# Nanobody design against a Francisella tularensis DEAD/DEAH box helicase

Target sequence: KTIVATIAAYAAVKSGYQVAMMAPTEILAEQHFSLLSQYLASFDIKVIPLLGKLSANQTRESLDKINDQKDCVVVGTHAIFQ

Starting nanobody (both chains are numbered sequentially): QVQLVESGGGSVQAGGSLRLSCAASGYSLYDYAVGWFRQAPGKEREGVAALAPLYGVTYYADSVKGRFTVSLDNAKNTVYLQMNSLKPEDTALYYCAAVRVPSGIGFRPRDFDYWGQGTQVTVSA

Structure prediction before any mutation:
Amino acid sequence: KTIVATIAAYAAVKSGYQVAMMAPTEILAEQHFSLLSQYLASFDIKVIPLLGKLSANQTRESLDKINDQKDCVVVGTHAIFQ
Amino acid sequence: QVQLVESGGGSVQAGGSLRLSCAASGYSLYDYAVGWFRQAPGKEREGVAALAPLYGVTYYADSVKGRFTVSLDNAKNTVYLQMNSLKPEDTALYYCAAVRVPSGIGFRPRDFDYWGQGTQVTVSA
Repeated sequence: KTIVATIAAYAAVKSGYQVAMMAPTEILAEQHFSLLSQYLASFDIKVIPLLGKLSANQTRESLDKINDQKDCVVVGTHAIFQ
Repeated sequence: QVQLVESGGGSVQAGGSLRLSCAASGYSLYDYAVGWFRQAPGKEREGVAALAPLYGVTYYADSVKGRFTVSLDNAKNTVYLQMNSLKPEDTALYYCAAVRVPSGIGFRPRDFDYWGQGTQVTVSA
């Protein structure tokens, strides 16, 4: 399933979309972040975290980057996106 | 700002090993992504290996998988690149680079904000 989501994220970013991958738990979101970062390493796609280990200032830093760079994949939990 | 200093380069015969060090001052590397890059004469700078310890991310270029290992010694604030089974094709100037994880992780030179001066690795046949 993760490899299928990775392929879909790659295709969407290369078609000009910003992609958000939301997971129901922090542990799963961290696993997705790690895996996507590794899989997308050679494809010119940046992966940005919205994860619970980030401080409030670090979360704002990620949000600012998301607003600045459209060709990226964002990984986080539903709670962070609320 | 973080300052990076590479060391451990040198000359070695093919099949040998070297360990490169990237010592950081200023800020802890734990919440950074740190990459090793190399540039041979007349070639573009290319990614070799990287890690982001906060989330357990590691990356290796296909050409070095199984031969090179990247690691962090958090107490010394130092990232290592252990290079085994070296080949003449590994000859290059090796650079350490870092970027804050909240800025996003990519593994191209333009994805990194802080750079060291480089350390030369020469592998003779």

All structures and outcomes here are computed predictions, unverified by experiment.

## Trial 1: Y55K, V57M, R100L, G104I

Model output for Y55K, V57M, R100L and G104I shows severely impaired binding, so the starting design remains the parent sequence. No reliable pose emerges. The binder gives up Tyr55, which lies against target Glu30, Phe33, Leu51 and Lys53, and the Arg100 salt bridge to target Glu61. Either loss could matter, as could the added bulk at 57 and 104.

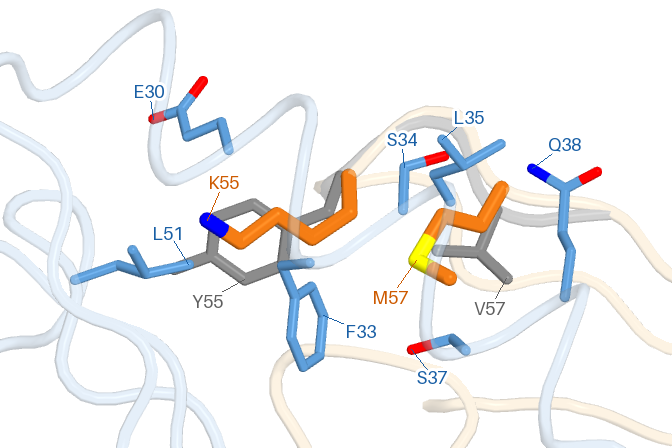
Y55K and V57M overlaid on the parent's pose near target Glu30, Phe33 and Ser34, with old side chains gray, new ones orange and target residues blue. The close-ups each come from a single predicted structure, whose polar contacts are dashed; the discussion ignores those that don't recur across predictions.

## Trial 2: P102S, D111W

In silico, affinity improves with P102S and D111W, and both enter the parent sequence. In CDR3, Ser102 keeps proline's contacts with target Gln58, Glu61 and Ser62 and adds a hydrogen bond to Glu61. Asp111 meets only target Lys46, whereas Trp111 also covers target Asp44 and Gln69 and hydrogen-bonds to Asp44. Both mutations plausibly help by offering a donor to an acidic side chain.

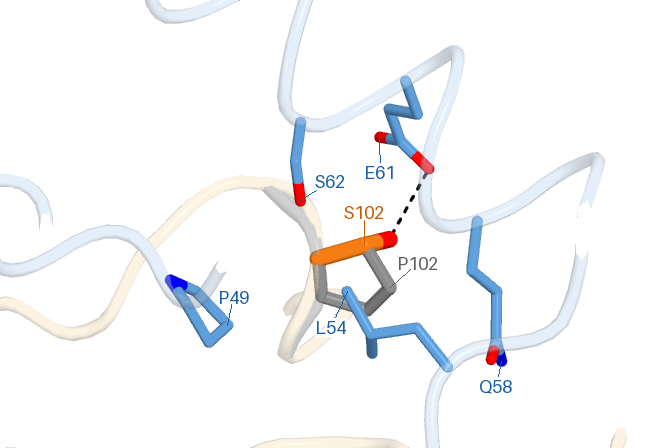
P102S beside target Gln58, Glu61 and Ser62.

## Trial 3: Y55H, V57D

If Y55H and V57D are made, the binder is predicted to bind far worse. In CDR2, Tyr55 spans target Glu30, Phe33, Pro49, Leu51, Lys53 and Leu54, but histidine retains only Phe33. Asp57 hydrogen-bonds to target Ser34 while losing valine's contact with Phe33. Smaller or more polar side chains probably cover this largely hydrophobic patch poorly. Both are discarded.

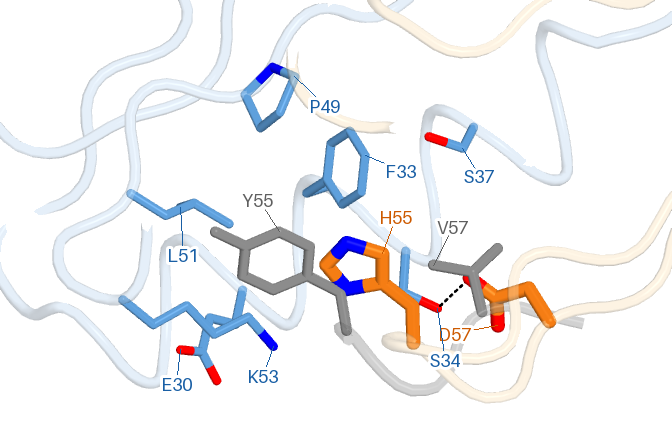
Y55H and V57D near target Phe33, Ser34 and Leu51.

## Trial 4: T58P, W111D

Introduced together, T58P and W111D are a predicted setback for binding and are dropped. Proline, which has no amide hydrogen, loses the backbone hydrogen bond from binder position 58 to target Gln38. Restoring Asp111 removes the tryptophan's packing and puts a negative charge near target Asp44, where repulsion is likely.

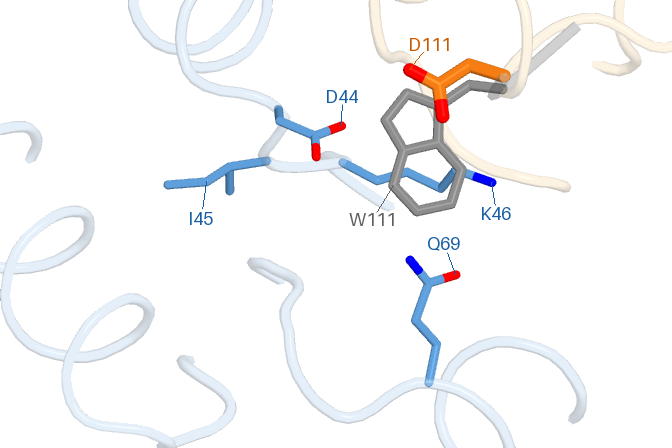
W111D near target Asp44, Lys46 and Gln69.

## Trial 5: Y59L, I105R, F107R, R110K

Carrying Y59L, I105R, F107R and R110K, the binder is expected to attach much less firmly, and the parent sequence stands. The model cannot place this variant reliably. In the parent, Ile105 rests on target Phe33, Phe107 on target Ser37 and Ala41, and Tyr59 on Ala41. Arginines may suit this uncharged helix face badly, though the other mutations could contribute.

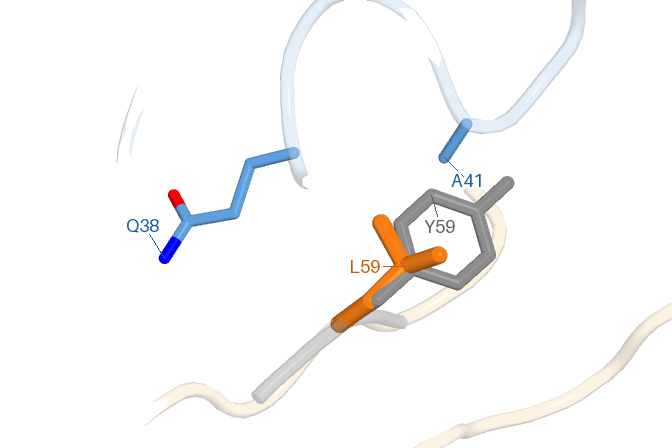
Y59L overlaid on the parent's pose beside target Gln38 and Ala41.

## Trial 6: I105W, W111Y

The model reports impaired binding for I105W with W111Y, and neither is kept. Trp105 preserves the backbone pairing with target Val47 but trades target Phe33 for packing and a hydrogen bond at Ser37. Tyr111 hydrogen-bonds to target Asp44 and the Ile45 backbone but leaves Gln69. The new polar contacts apparently fail to repay the lost packing.

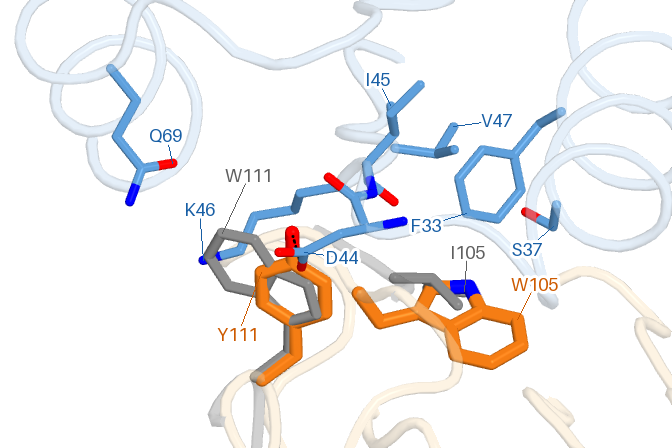
I105W and W111Y near target Phe33, Ser37, Asp44 and Ile45.

## Trial 7: Y55N, G104A

Computed affinity falls sharply with Y55N and G104A, which are rejected. No dependable pose is found. Asparagine is probably too small to replace Tyr55 over target Phe33 and Leu51. Binder Gly104 skims the target from Lys46 to Pro49, where even a methyl group might interfere.

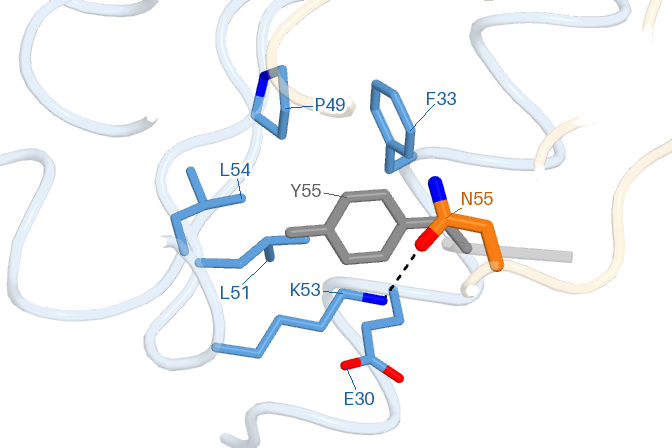
Y55N near target Phe33, Pro49 and Leu51.

## Trial 8: Y55R, R100K, S103D, R108N

With Y55R, R100K, S103D and R108N, the binder should bind far worse according to the model, so the parent sequence is unchanged. The pose is unresolved. Binder Tyr55 again loses its ring, and Asp103 would replace a hydrogen bond to target Glu61 with a like charge. The effects at 100 and 108 cannot be separated from these.

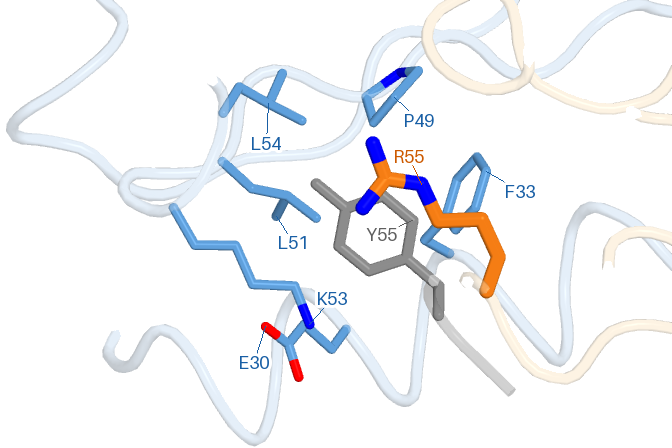
Y55R near target Glu30, Phe33 and Lys53.

## Trial 9: V101D, I105L

V101D and I105L together are a major predicted setback and are not retained. Binder Val101 and Ile105 both lean on target Phe33 in the parent, and the variant has no trustworthy pose. A carboxylate beside that ring is the likelier problem, although leucine also removes the β-branching at 105.

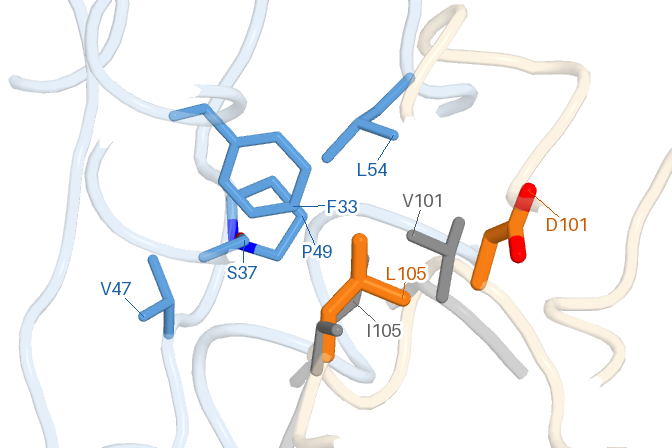
V101D and I105L around target Phe33 and Val47.

## Trial 10: G106L, F107Y

Bearing G106L and F107Y, the binder is predicted to hold on far more weakly, and both are set aside. No convincing complex forms. Binder Gly106 passes close to target Ile45 and Lys46, so leucine may crowd the loop. Tyr107 would also add a hydroxyl near target Ser37 and Ala41.

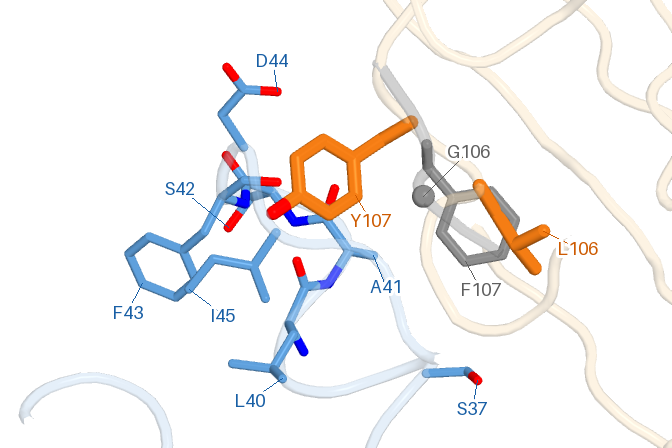
G106L and F107Y overlaid on the parent's pose near target Ser37, Ala41 and Ile45.

## Trial 11: S102L, I105T

Model output for S102L and I105T shows essentially unaltered binding, and the parent sequence stays. Leu102 still sits against target Gln58 and Glu61 but loses serine's hydrogen bonds. Thr105 keeps the contact with target Phe33 and the pairing with Val47, adding hydrogen bonds to Ser37 and the Val47 backbone. Gains and losses may cancel.

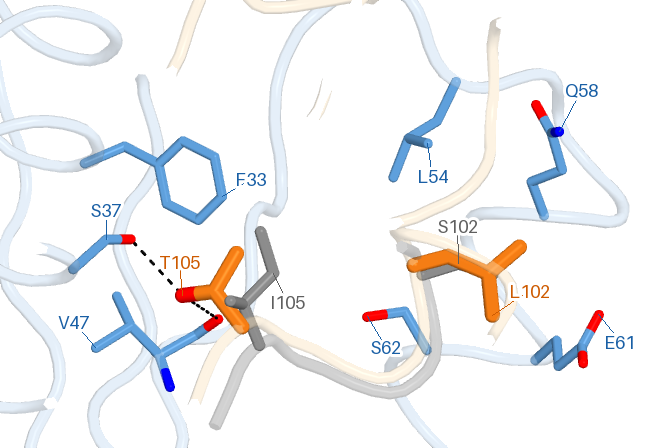
S102L and I105T near target Phe33, Ser37, Val47 and Glu61.

## Trial 12: T58G, S103E

In silico, affinity declines with T58G and S103E, so neither carries forward. Gly58 keeps the backbone hydrogen bond to target Gln38. Glu103 swaps serine's hydrogen bond to target Glu61 for a salt bridge with Lys65, while binder Val101 and Ser102 lose packing. An acid so near Glu61 may cost more than the bridge earns.

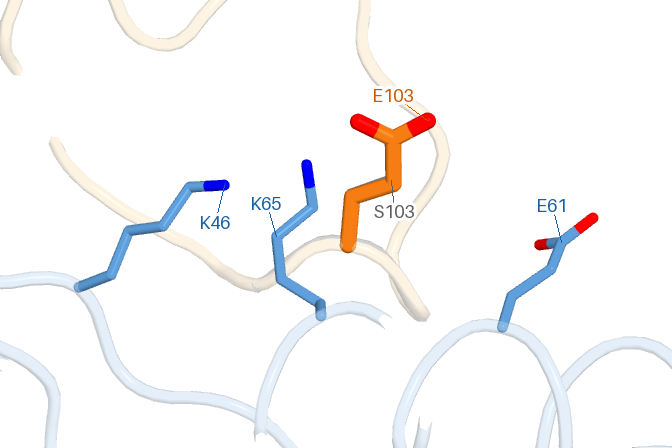
S103E among target Lys46, Glu61 and Lys65.

## Trial 13: G106M, R108I

If G106M and R108I are made, modelled binding is far worse, and the pair is dropped. Met106 settles against target Asp44, Ile45 and Lys46, but Ile108 hardly reaches Asp44. Binder Ser103 and Trp111 also lose their hydrogen bonds to target Lys46 and Asp44, respectively. The methionine may displace its neighbors, and isoleucine removes a charge that complements Asp44.

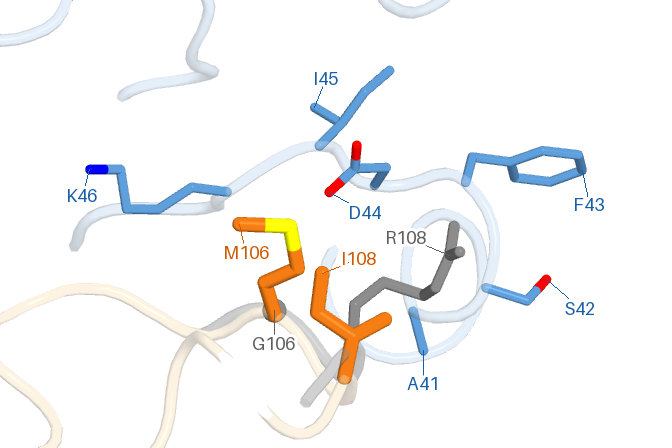
G106M and R108I along target Asp44, Ile45 and Lys46.

## Trial 14: R100Y, V101F

Introducing R100Y and V101F is a large predicted setback, leaving the parent sequence in place. The docking is too uncertain to interpret. Tyr100 cannot reproduce arginine's salt bridge to target Glu61, and Phe101 may be too large for valine's place against target Phe33.

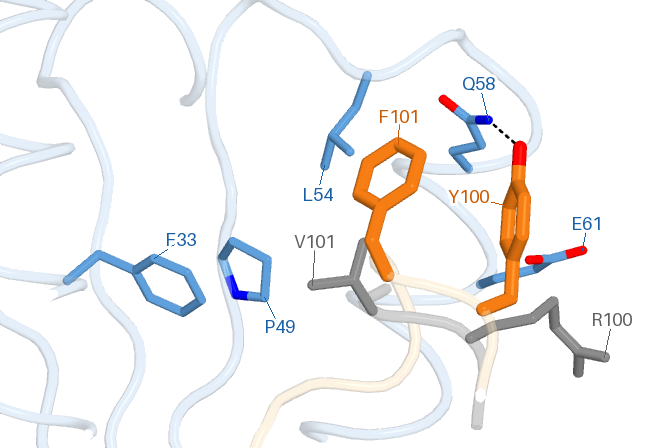
R100Y and V101F near target Phe33, Gln58 and Glu61.

## Trial 15: R100E, R110H

Carrying R100E and R110H, the binder is expected to attach less firmly, and both are rejected. Each removes a salt bridge. Glu100 now faces target Glu61 with a like charge, and His110 only brushes target Asp44. Repulsion at 100 is a plausible cause, but the pair does not isolate it.

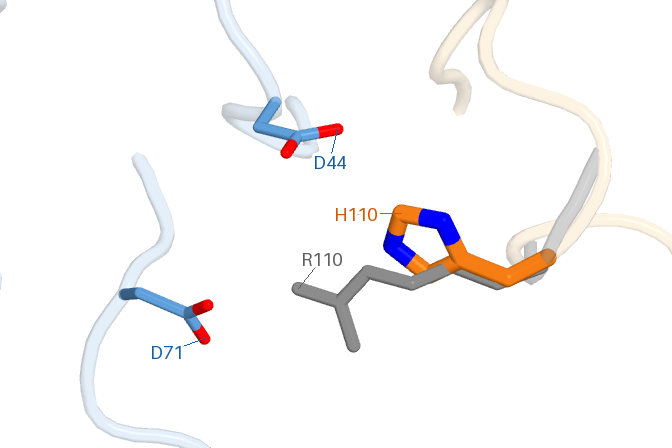
R110H near target Asp44 and Asp71.

## Trial 16: T58S, G104K

The model gives greatly impaired binding for T58S and G104K, and neither is adopted. No credible pose results. Ser58 could in principle keep the backbone bond to target Gln38, so suspicion falls on Lys104, which puts a long, positive side chain beside the target stretch beginning at Lys46.

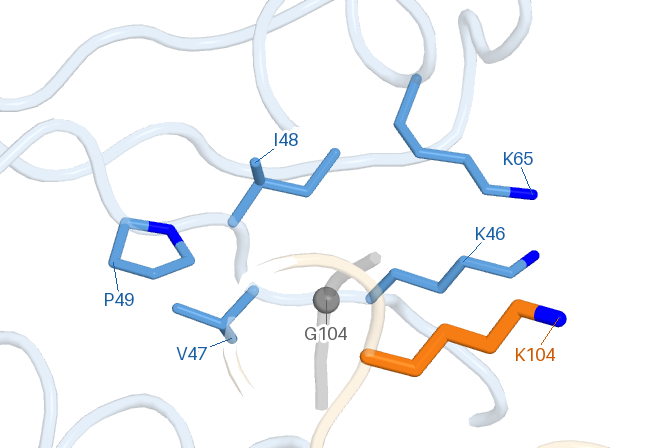
G104K near target Lys46, Val47, Ile48 and Pro49.

## Trial 17: T58R, S103I, G104E, I105T

Computed affinity drops steeply with T58R, S103I, G104E and I105T, and the parent sequence is retained. The variant cannot be placed with confidence. Thr105 is tolerated in trial 11, which points to the other mutations. Ile103 has no hydroxyl for target Glu61, and binder Gly104 again acquires a side chain.

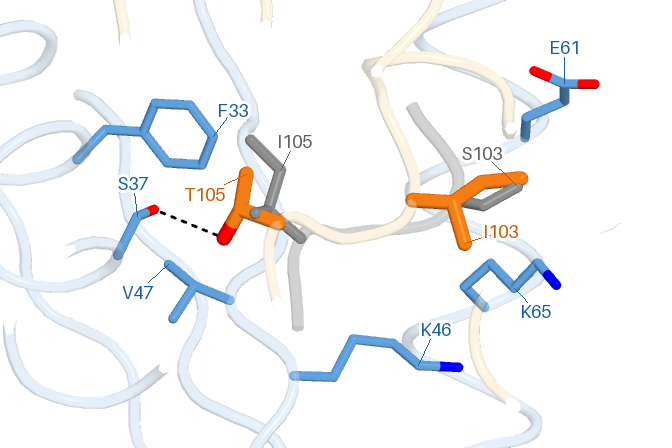
S103I and I105T near target Phe33, Val47 and Glu61.

## Trial 18: G56Y, S103K, I105V, R108K

With G56Y, S103K, I105V and R108K, the binder is predicted to bind better, and all four join the parent sequence. Tyr56 turns a glancing contact with target Ser34 into a backbone hydrogen bond. Lys103 keeps its backbone bond to target Lys46 and lies against Glu61, a likely charge match. Val105 preserves isoleucine's contacts with target Phe33 and Val47. Lys108 stays on target Asp44 and adds a hydrogen bond to the Ser42 backbone. No single mutation can be credited.

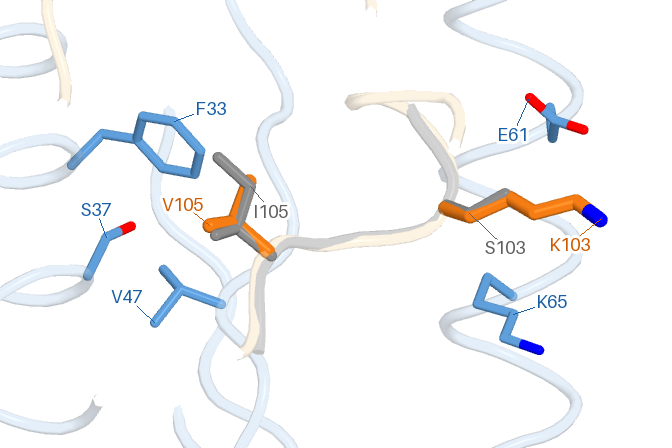
S103K and I105V near target Phe33, Val47, Glu61 and Lys65.

## Trial 19: F107M, R110D

Introduced into this binder, F107M and R110D are a predicted improvement, and both are kept. Met107 takes over phenylalanine's contact with target Ala41. Asp110 abandons the salt bridge to target Asp44 and has no stable target partner. Binder Trp111 gains target Ile45 but loses Gln69 and its hydrogen bond to Asp44, and binder Lys108 loses its bond to target Ser42. These contacts do not explain the gain.

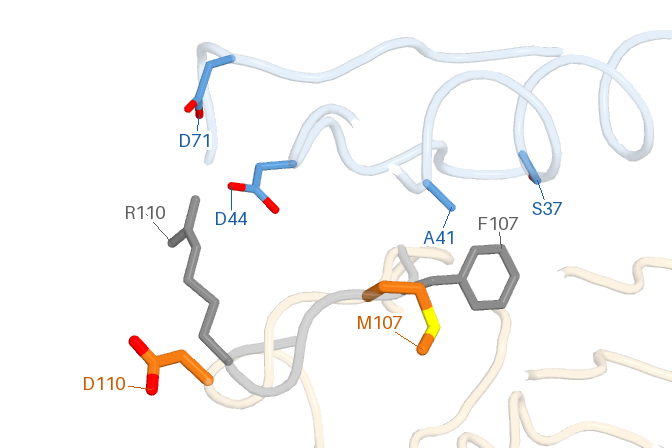
F107M and R110D near target Ala41 and Asp44.

## Final design

The best design carries G56Y, P102S, S103K, I105V, F107M, R108K, R110D and D111W. Its predicted binding is far better than the starting nanobody's, with moderate confidence in the interface.

Final sequence: QVQLVESGGGSVQAGGSLRLSCAASGYSLYDYAVGWFRQAPGKEREGVAALAPLYYVTYYADSVKGRFTVSLDNAKNTVYLQMNSLKPEDTALYYCAAVRVSKGVGMKPDWFDYWGQGTQVTVSA

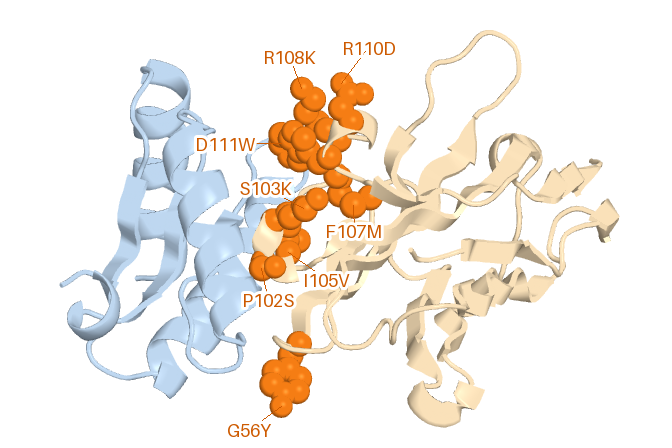
The final complex, with the target pale blue, the binder pale orange and side chains that differ from the start as orange spheres.

## What the target wants from a binder

Mutations always come in groups here, so preferences at single positions are inferences.

The predictions favor hydrophobic cover around target Phe33. Binder Tyr55 spans that patch, supported by valines at 57 and 101. Position 105 pairs its backbone with target Val47 and suits a compact β-branched residue: valine, isoleucine or threonine. Binder Tyr59 and either methionine or phenylalanine at 107 cover target Ala41.

Around target Glu61, the model prefers positive charges and hydrogen-bond donors, supplied by binder Arg100, Ser102 and Lys103. At target Asp44 to Lys46, it favors tryptophan at binder position 111 and lysine or arginine at 108. The salt bridge from position 110 appears dispensable.

The predictions argue against replacing binder Tyr55, Gly104 or Gly106, since every variant that does so fares far worse. They also disfavor acids at binder positions 57, 100, 101, 103 and 111, and very large side chains at 101 and 105.